A nanobody against a bacterial AraC-type helix-turn-helix protein

An arginine projected from a helix of the target, a bacterial AraC-type helix-turn-helix protein, setting a positive charge beside a patch of hydrophobic side chains. A nanobody covering this site was varied by successive mutations. All structures and binding effects described here came from computation, and none was measured.

Target sequence: MSASSFHKHFRAVTSLSPLQFQKQLRLIEARRLMLAAGNTASSAAFAVGYESVPQFTREYRRMFGLPPARDMEAAKEKVRAAA

Starting nanobody sequence: QVQLQESGGGLVQAGGSLRLSCAASGNIFNIIAMGWYRQAPGKEREFVAGILSDGFTFYADSVKGRFTISRDNAKNTVYLQMNSLKPEDTAVYYCAVVRRLSSRPLDTYVYWGQGTQVTVSS

The two are predicted to dock like this:
């Protein structure tokens, strides 16, 4: 299997990838929405397919190490400190 | 298309260290995340560490405090410094790069490296 064919095969497999990988992509996108588009945690969660803000918050914390509100406050502090 | 070149794997004794590298080239616009996954024989591929375009890093619980992900933006290269290695860390380690394809939410494409073997002997 050539390197190009191997990458194509992995891309196809990734589109059908394990639930955890898809959750990681959703959480990454939710974080971008909060940082770049100004979404609240609730609106970001729903935009990426969560129907439970508590579940979103729990999975976000597990992946990123802190809940959405704390992560956004830390990002604001970083910008203020750099100013 | 994105090309990924992994290096740095090998055989090491428990308690030792290795540094993995993954250089991304080609169509590298809109890379939003880079990271490492690993797969041990007979197991599913699992997340190890990730770094986002703003520099934010995050880790699987099993590697926190032992592994450090970093990136050299000038070289479009991500590194995984693996310290205090355990036999349980034995796996093929895969680099992953996530590109955003459009402004639509979750319109992403993931590129995978060929993998590099890490073997930790007791």
């Amino acid at each position: 299997m050539s390197a190009s064919s191997f990458h194509k095969h992995f891309r196809a497999v990734t589109s059908l990838s394990p639930l955890q990988f898809q959750k990681q992509l959703r959480l990454i996108e939710a974080r971008r929405l909060m940082l770049a588009a100004g979404n609240t945690a609730s609106s970001a969660a729903f935009a990426v397919g969560y129907e439970s803000v508590p579940q979103f918050t729990r999975e976000y914390r597990r992946m990123f190490g802190l809940p959405p509100a704390r992560d956004m406050e830390a990002a604001k502090e970083k910008v203020r400190a750099a100013a | 298309q994105v090309q990924l070149q992994e290096s740095g794997g090998g055989l090491v004794q428990a308690g030792g260290s290795l540094r993995l590298s993954c250089a991304a080239s080609g169509n590298i616009f809109n890379i939003i995340a880079m990271g490492w996954y690993r797969q041990a024989p007979g197991k599913e591929r699992e997340f190890v560490a990730g770094i986002l375009s703003d520099g934010f890093t995050f880790y699987a619980d099993s590697v926190k405090g032992r592994f450090t992900i970093s990136r050299d933006n000038a070289k479009n290269t991500v590194y995984l410094q693996m310290n205090s290695l355990k036999p349980e860390d034995t796996a093929v380690y895969y680099c992953a790069v996530v590109r955003r394809l459009s402004s639509r939410p979750l319109d992403t494409y993931v590129y995978w490296g060929q993998g590099t073997q890490v073997t930790v002997s007791s």

Numbering runs sequentially along each chain, without an antibody scheme. The arginine, target R31, formed a salt bridge with D54 in the nanobody's CDR2, while the rest of that loop met target I28, M63, F64 and L66. CDR3 lay along target L25, R26, E29 and R32, and framework residues covered target F21 and Q24. Each design was compared with its parent, the best sequence up to that point.

The first design carried A33->M/T108->Y. A33 in CDR1 had only grazed target I28, and T108 in CDR3 had only grazed target L25. Predicted affinity increased relative to the starting nanobody, and both mutations were kept. M33 packed against I28, while Y108 lay against L25 and E29 and formed a hydrogen bond with the glutamate. The larger side chains probably filled space left open by the small ones, though their separate contributions were unknown.

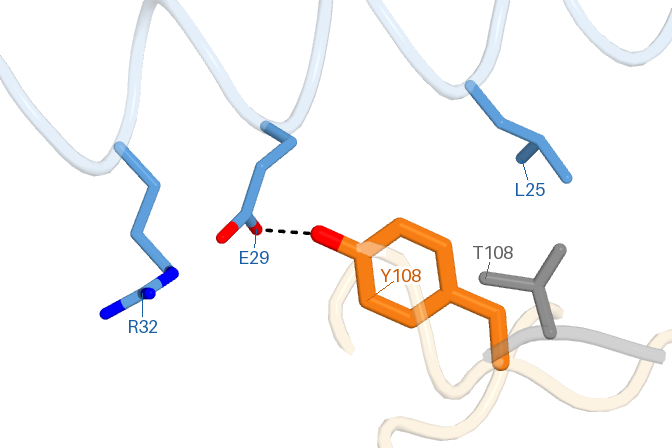
T108->Y beside target L25, E29 and R32, with the old side chain in gray, the new one in orange and target residues in blue. Only one of the repeated predictions is pictured each time, with dashes for its possible hydrogen bonds; some don't hold up in repeat predictions, and the text doesn't count them.

P105->I/V110->D was examined next. Both sites lay in CDR3, where P105 had made marginal contact with target E29 and V110 had rested on target F21. Predicted binding was enhanced, and this design became the parent. I105 reached target L33, D110 stayed against F21, and the backbone of nanobody L106 gained a hydrogen bond to E29. Replacing proline may have let the loop settle while adding hydrophobic contact. The contacts suggested no particular benefit from the aspartate.

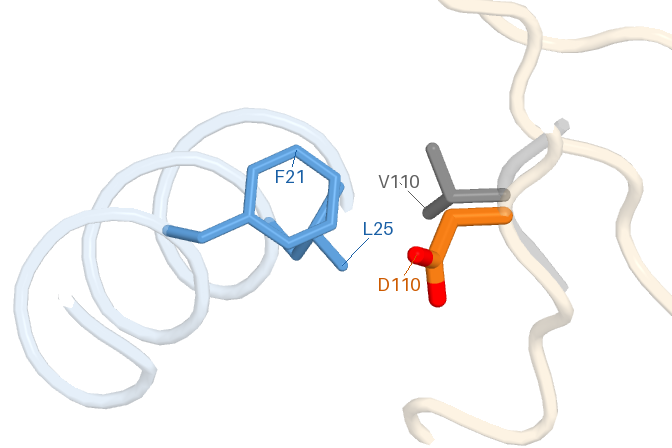
V110->D beside target F21 and L25.

In D54->S/I105->L, the mutations fell on the salt-bridge partner of target R31 and the isoleucine touching target L33. The variant's predicted affinity decreased sharply, and the parent was retained. No reliable binding arrangement emerged. Serine is short and uncharged, so losing the salt bridge was a plausible cause, although leucine's different branching could also have mattered.

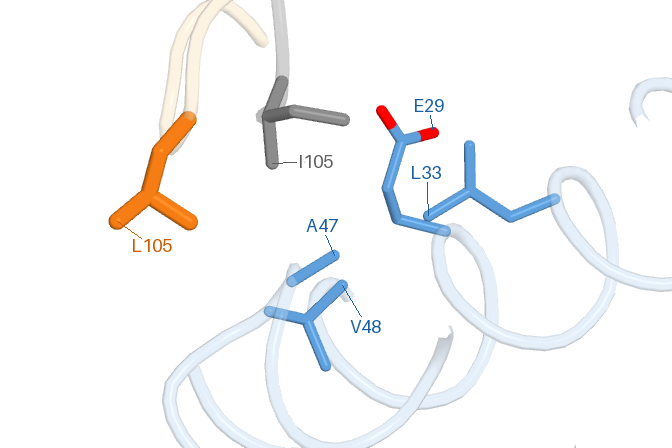
I105->L, overlaid on the parent's pose, with target E29, L33, A47 and V48.

D54->T/F56->L altered the same aspartate along with F56, whose ring lay against target R31, F64 and L66. Under these mutations the modelled interface became much weaker, and the nanobody could not be placed with confidence. An aromatic face can accommodate both an arginine and hydrophobic neighbors, so this pair probably deprived R31 of a flat packing surface as well as a countercharge.

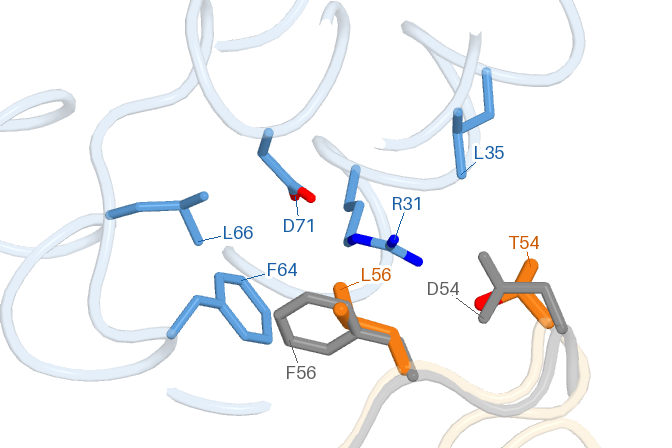
D54->T/F56->L, overlaid on the parent's pose, with target R31, L35, F64, L66 and D71.

F56->Y/Y59->F added a hydroxyl to the ring contacting target R31, F64 and L66, and removed one from a CDR2 residue with no steady target contact. Relative to the parent, predicted affinity fell steeply. Y56 formed a hydrogen bond to the F64 backbone but lost L66, and F59 stayed clear of the target. The pose shifted, separating nanobody M33 from I28 and L52 from R31. Accommodating the hydroxyl may have cost more packing than the bond repaid, though an indirect effect of F59 remained possible.

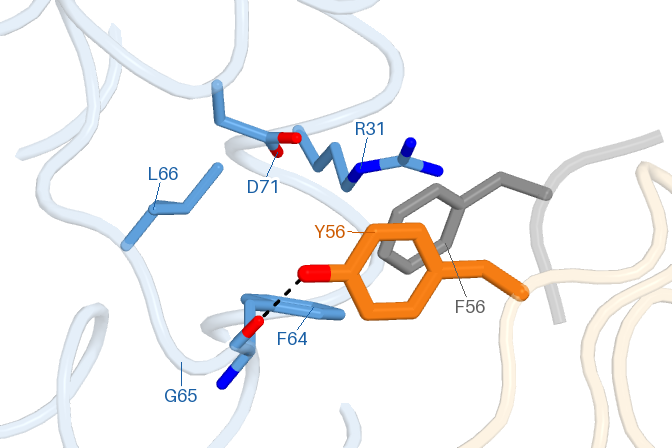
F56->Y among target R31, F64, G65, L66 and D71.

L52->Y/F56->I changed two CDR2 residues that flanked target R31, with L52 also touching I28 and F56 also touching F64 and L66. Computed binding was greatly diminished, and no dependable pose was found. Tyrosine may have crowded the space leucine occupied, while isoleucine may have been too compact to replace the ring.

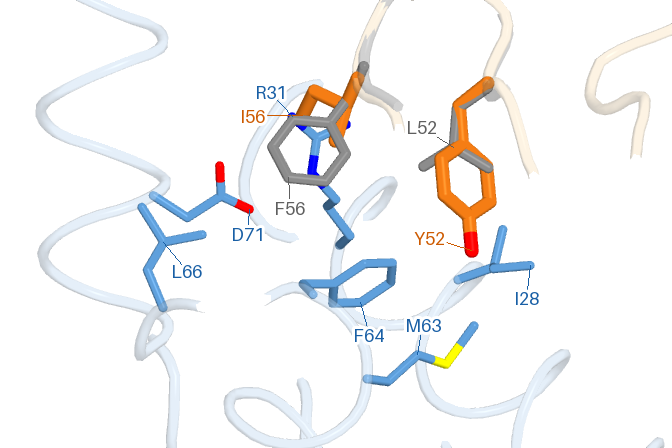
L52->Y/F56->I, overlaid on the parent's pose, with target I28, R31, M63, F64, L66 and D71.

The next design was F58->L/R104->H. F58 in CDR2 had packed against target M63 and F64, and R104 in CDR3 had brushed target E29. Its predicted affinity dropped markedly. L58 kept both partners, but H104 made no steady contact, and in the shifted pose nanobody M33 lost I28, L52 lost R31 and F56 lost L66. The smaller leucine may have reseated CDR2, or the arginine's charge may have mattered more than its light contact implied.

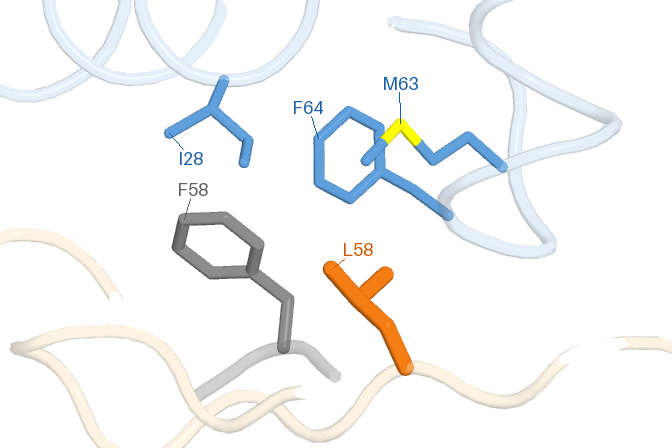
F58->L beside target I28, M63 and F64.

L52->E/F58->L replaced the leucine lying on target I28 and R31 and the phenylalanine lying on target M63 and F64. The interface was predicted to become far weaker, with no credible pose. Although glutamate might in principle pair with R31, it would also bring a charge against nonpolar I28, a likely penalty on top of any from the smaller residue at 58.

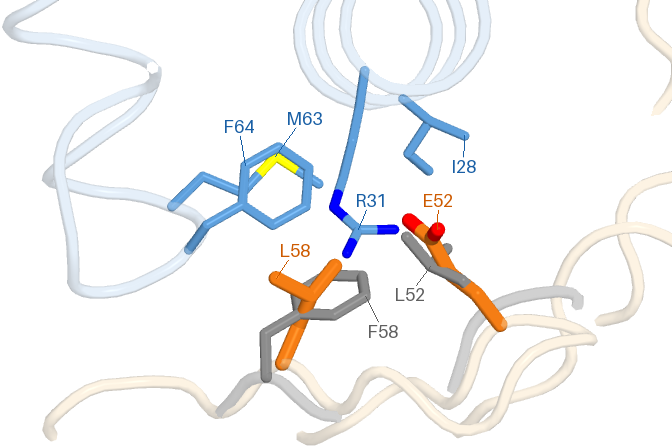
L52->E/F58->L, overlaid on the parent's pose, with target I28, R31, M63 and F64.

L106->D/Y108->Q addressed CDR3. In the parent, L106 lay against target L25, R26 and E29, with its backbone bonded to E29, while Y108 now packed only on L25. Expected affinity decreased substantially following these mutations. D106 made no lasting contact, and Q108 only skimmed L25 and E29. The pose moved, and nanobody F56 and I105 lost L66 and L33, respectively. Polar side chains probably covered L25 poorly, and E29 may have repelled the aspartate.

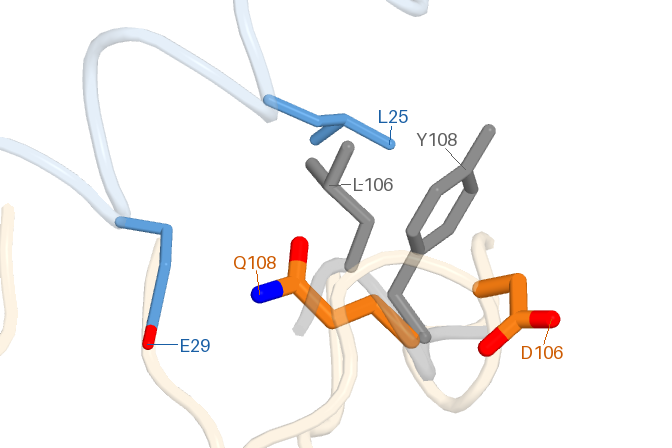
L106->D/Y108->Q with target L25 and E29, the parent overlaid on the variant's pose.

D54->G/F58->Y removed the side chain paired with target R31 and added a hydroxyl to the ring on target M63 and F64. Modelled binding was strongly reduced, and the complex had no trustworthy arrangement. Glycine would abolish the salt bridge and could loosen CDR2, so the result said little about tyrosine itself.

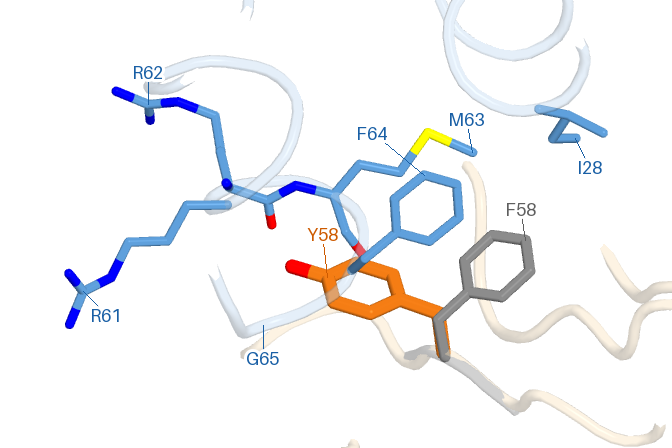
F58->Y, overlaid on the parent's pose, with target I28, R61, R62, M63, F64 and G65.

M33->A/I105->P restored two starting residues, at the positions contacting target I28 and L33. The variant's computed affinity was far below the parent's, and no convincing pose remained. Y108 and D110 were still present, so they were evidently not enough, and at least one of M33 and I105 appeared important in this background.

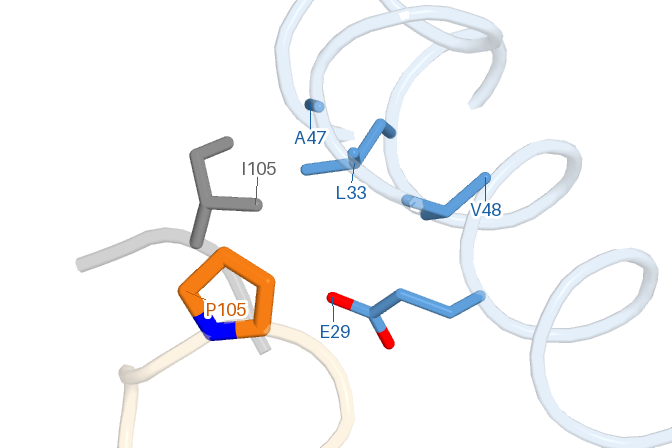
I105->P beside target E29, L33, A47 and V48.

D54->I/F58->L placed aliphatic residues at the salt bridge to target R31 and at the aromatic contact with target M63 and F64. Under this pair the predicted interface weakened greatly and lacked a well-defined pose. Isoleucine offers arginine neither charge nor hydrogen bonds. Since an earlier design with L58 had at least kept a pose, suspicion fell partly on position 54.

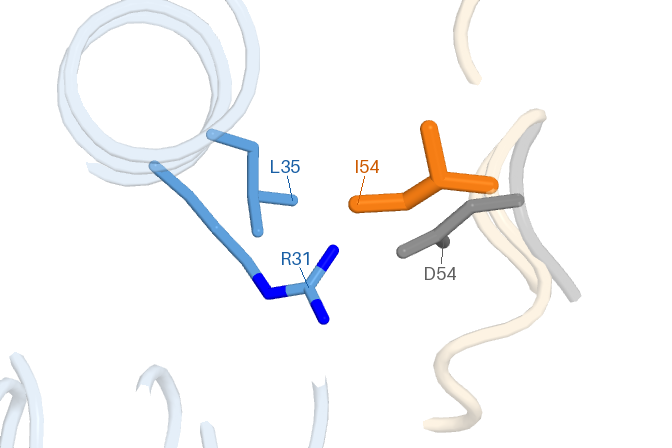
D54->I, overlaid on the parent's pose, with target R31 and L35.

F56->L/Y108->F changed the ring set against target R31, F64 and L66 and the tyrosine resting on target L25. Predicted affinity decreased sharply against the parent, and the nanobody again had no reliable placement. Phenylalanine preserved a ring able to cover L25, making the loss of aromatic surface at 56 the likelier cause, though neither mutation was tested alone.

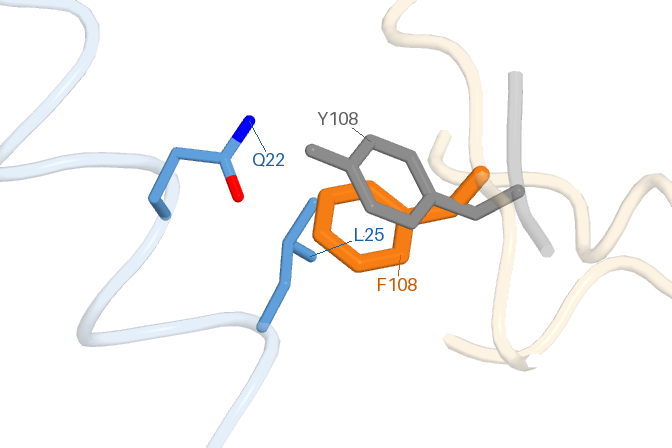
Y108->F, overlaid on the parent's pose, with target Q22 and L25.

R104->A/I105->L was examined at neighboring CDR3 positions, where the arginine had grazed target E29 and the isoleucine had packed against target L33. Predicted binding was severely diminished. A104 still brushed E29, and L105 touched E29, L33 and A47, so the contacts did not explain the decline. Losing a positive charge near E29 or altering the loop's shape were both possibilities.

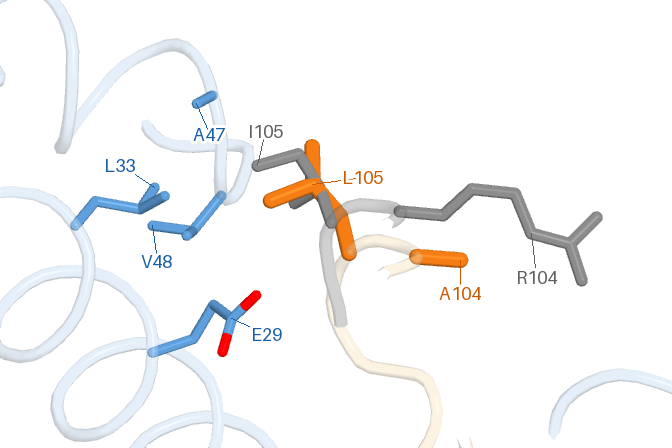
R104->A/I105->L with target E29, L33, A47 and V48.

D54->N/I105->V made conservative changes to the partners of target R31 and L33. The variant's expected affinity decreased greatly, and no pose could be assigned with confidence. Asparagine keeps aspartate's size without its charge, which again suggested a need for the salt bridge, although the shorter valine might also have fallen short of L33.

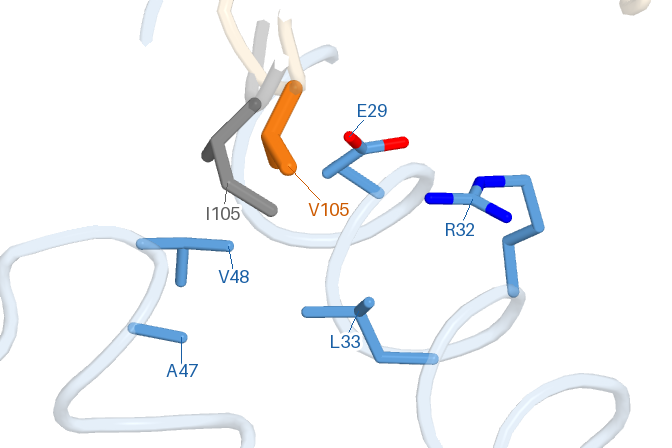
I105->V, overlaid on the parent's pose, with target E29, R32, L33, A47 and V48.

L52->I/R104->E rebranched the side chain touching target I28 and R31 and reversed the charge that grazed target E29. The modelled interface became much weaker. I52 kept I28 but lost R31, E104 remained at the edge of E29, and the pose shifted so that nanobody F56 lost L66 and F58 lost F64. Altered CDR2 packing, repulsion between the glutamates, or both could have been responsible.

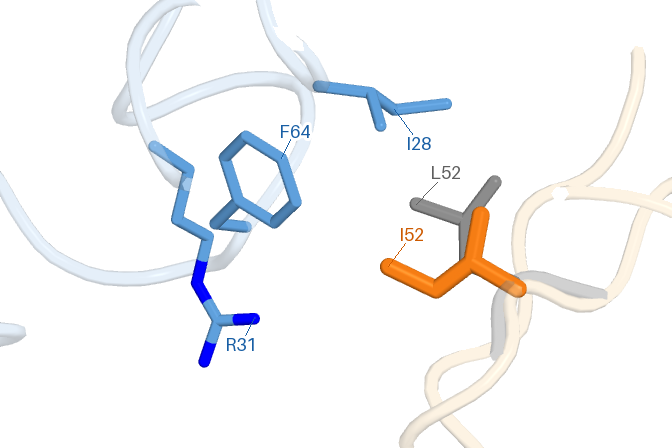
L52->I with target I28, R31 and F64, the parent overlaid on the variant's pose.

The best design overall was the second, carrying A33->M/P105->I/T108->Y/V110->D. Its predicted binding was far better than that of the starting nanobody, although the modelled interface was only moderately confident.

Final nanobody sequence: QVQLQESGGGLVQAGGSLRLSCAASGNIFNIIMMGWYRQAPGKEREFVAGILSDGFTFYADSVKGRFTISRDNAKNTVYLQMNSLKPEDTAVYYCAVVRRLSSRILDYYDYWGQGTQVTVSS

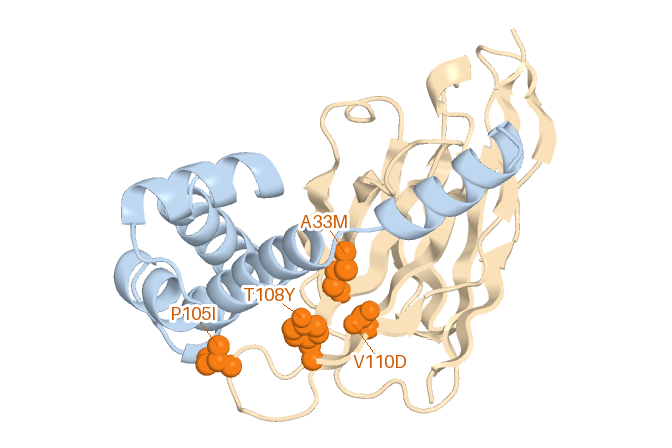
The final complex, with the target in pale blue, the nanobody in pale orange and side chains differing from the start as orange spheres.

The predictions favored a binder that met target R31 with aspartate at 54, flanked by leucine at 52 and by phenylalanines at 56 and 58 over the M63, F64 and L66 patch. They also favored substantial nonpolar surfaces along the helix bearing R31: methionine at 33 for target I28, isoleucine at 105 for L33, and leucine at 106 with tyrosine at 108 for L25. Target E29 was engaged by the backbone of binder L106, with R104 nearby. Binder Y37, F47, D110 and W112 completed the cover of target F21 and Q24, though the importance of these contacts was never isolated.

The changes to avoid, on these predictions, were neutralizing position 54, resizing or adding polarity to the hydrophobic CDR2 residues, making 106 and 108 smaller and polar, and replacing R104 or I105. Because mutations always came in pairs, these preferences were inferences from combinations. Taken together, they favored filling open hydrophobic space while preserving the fit around the arginine.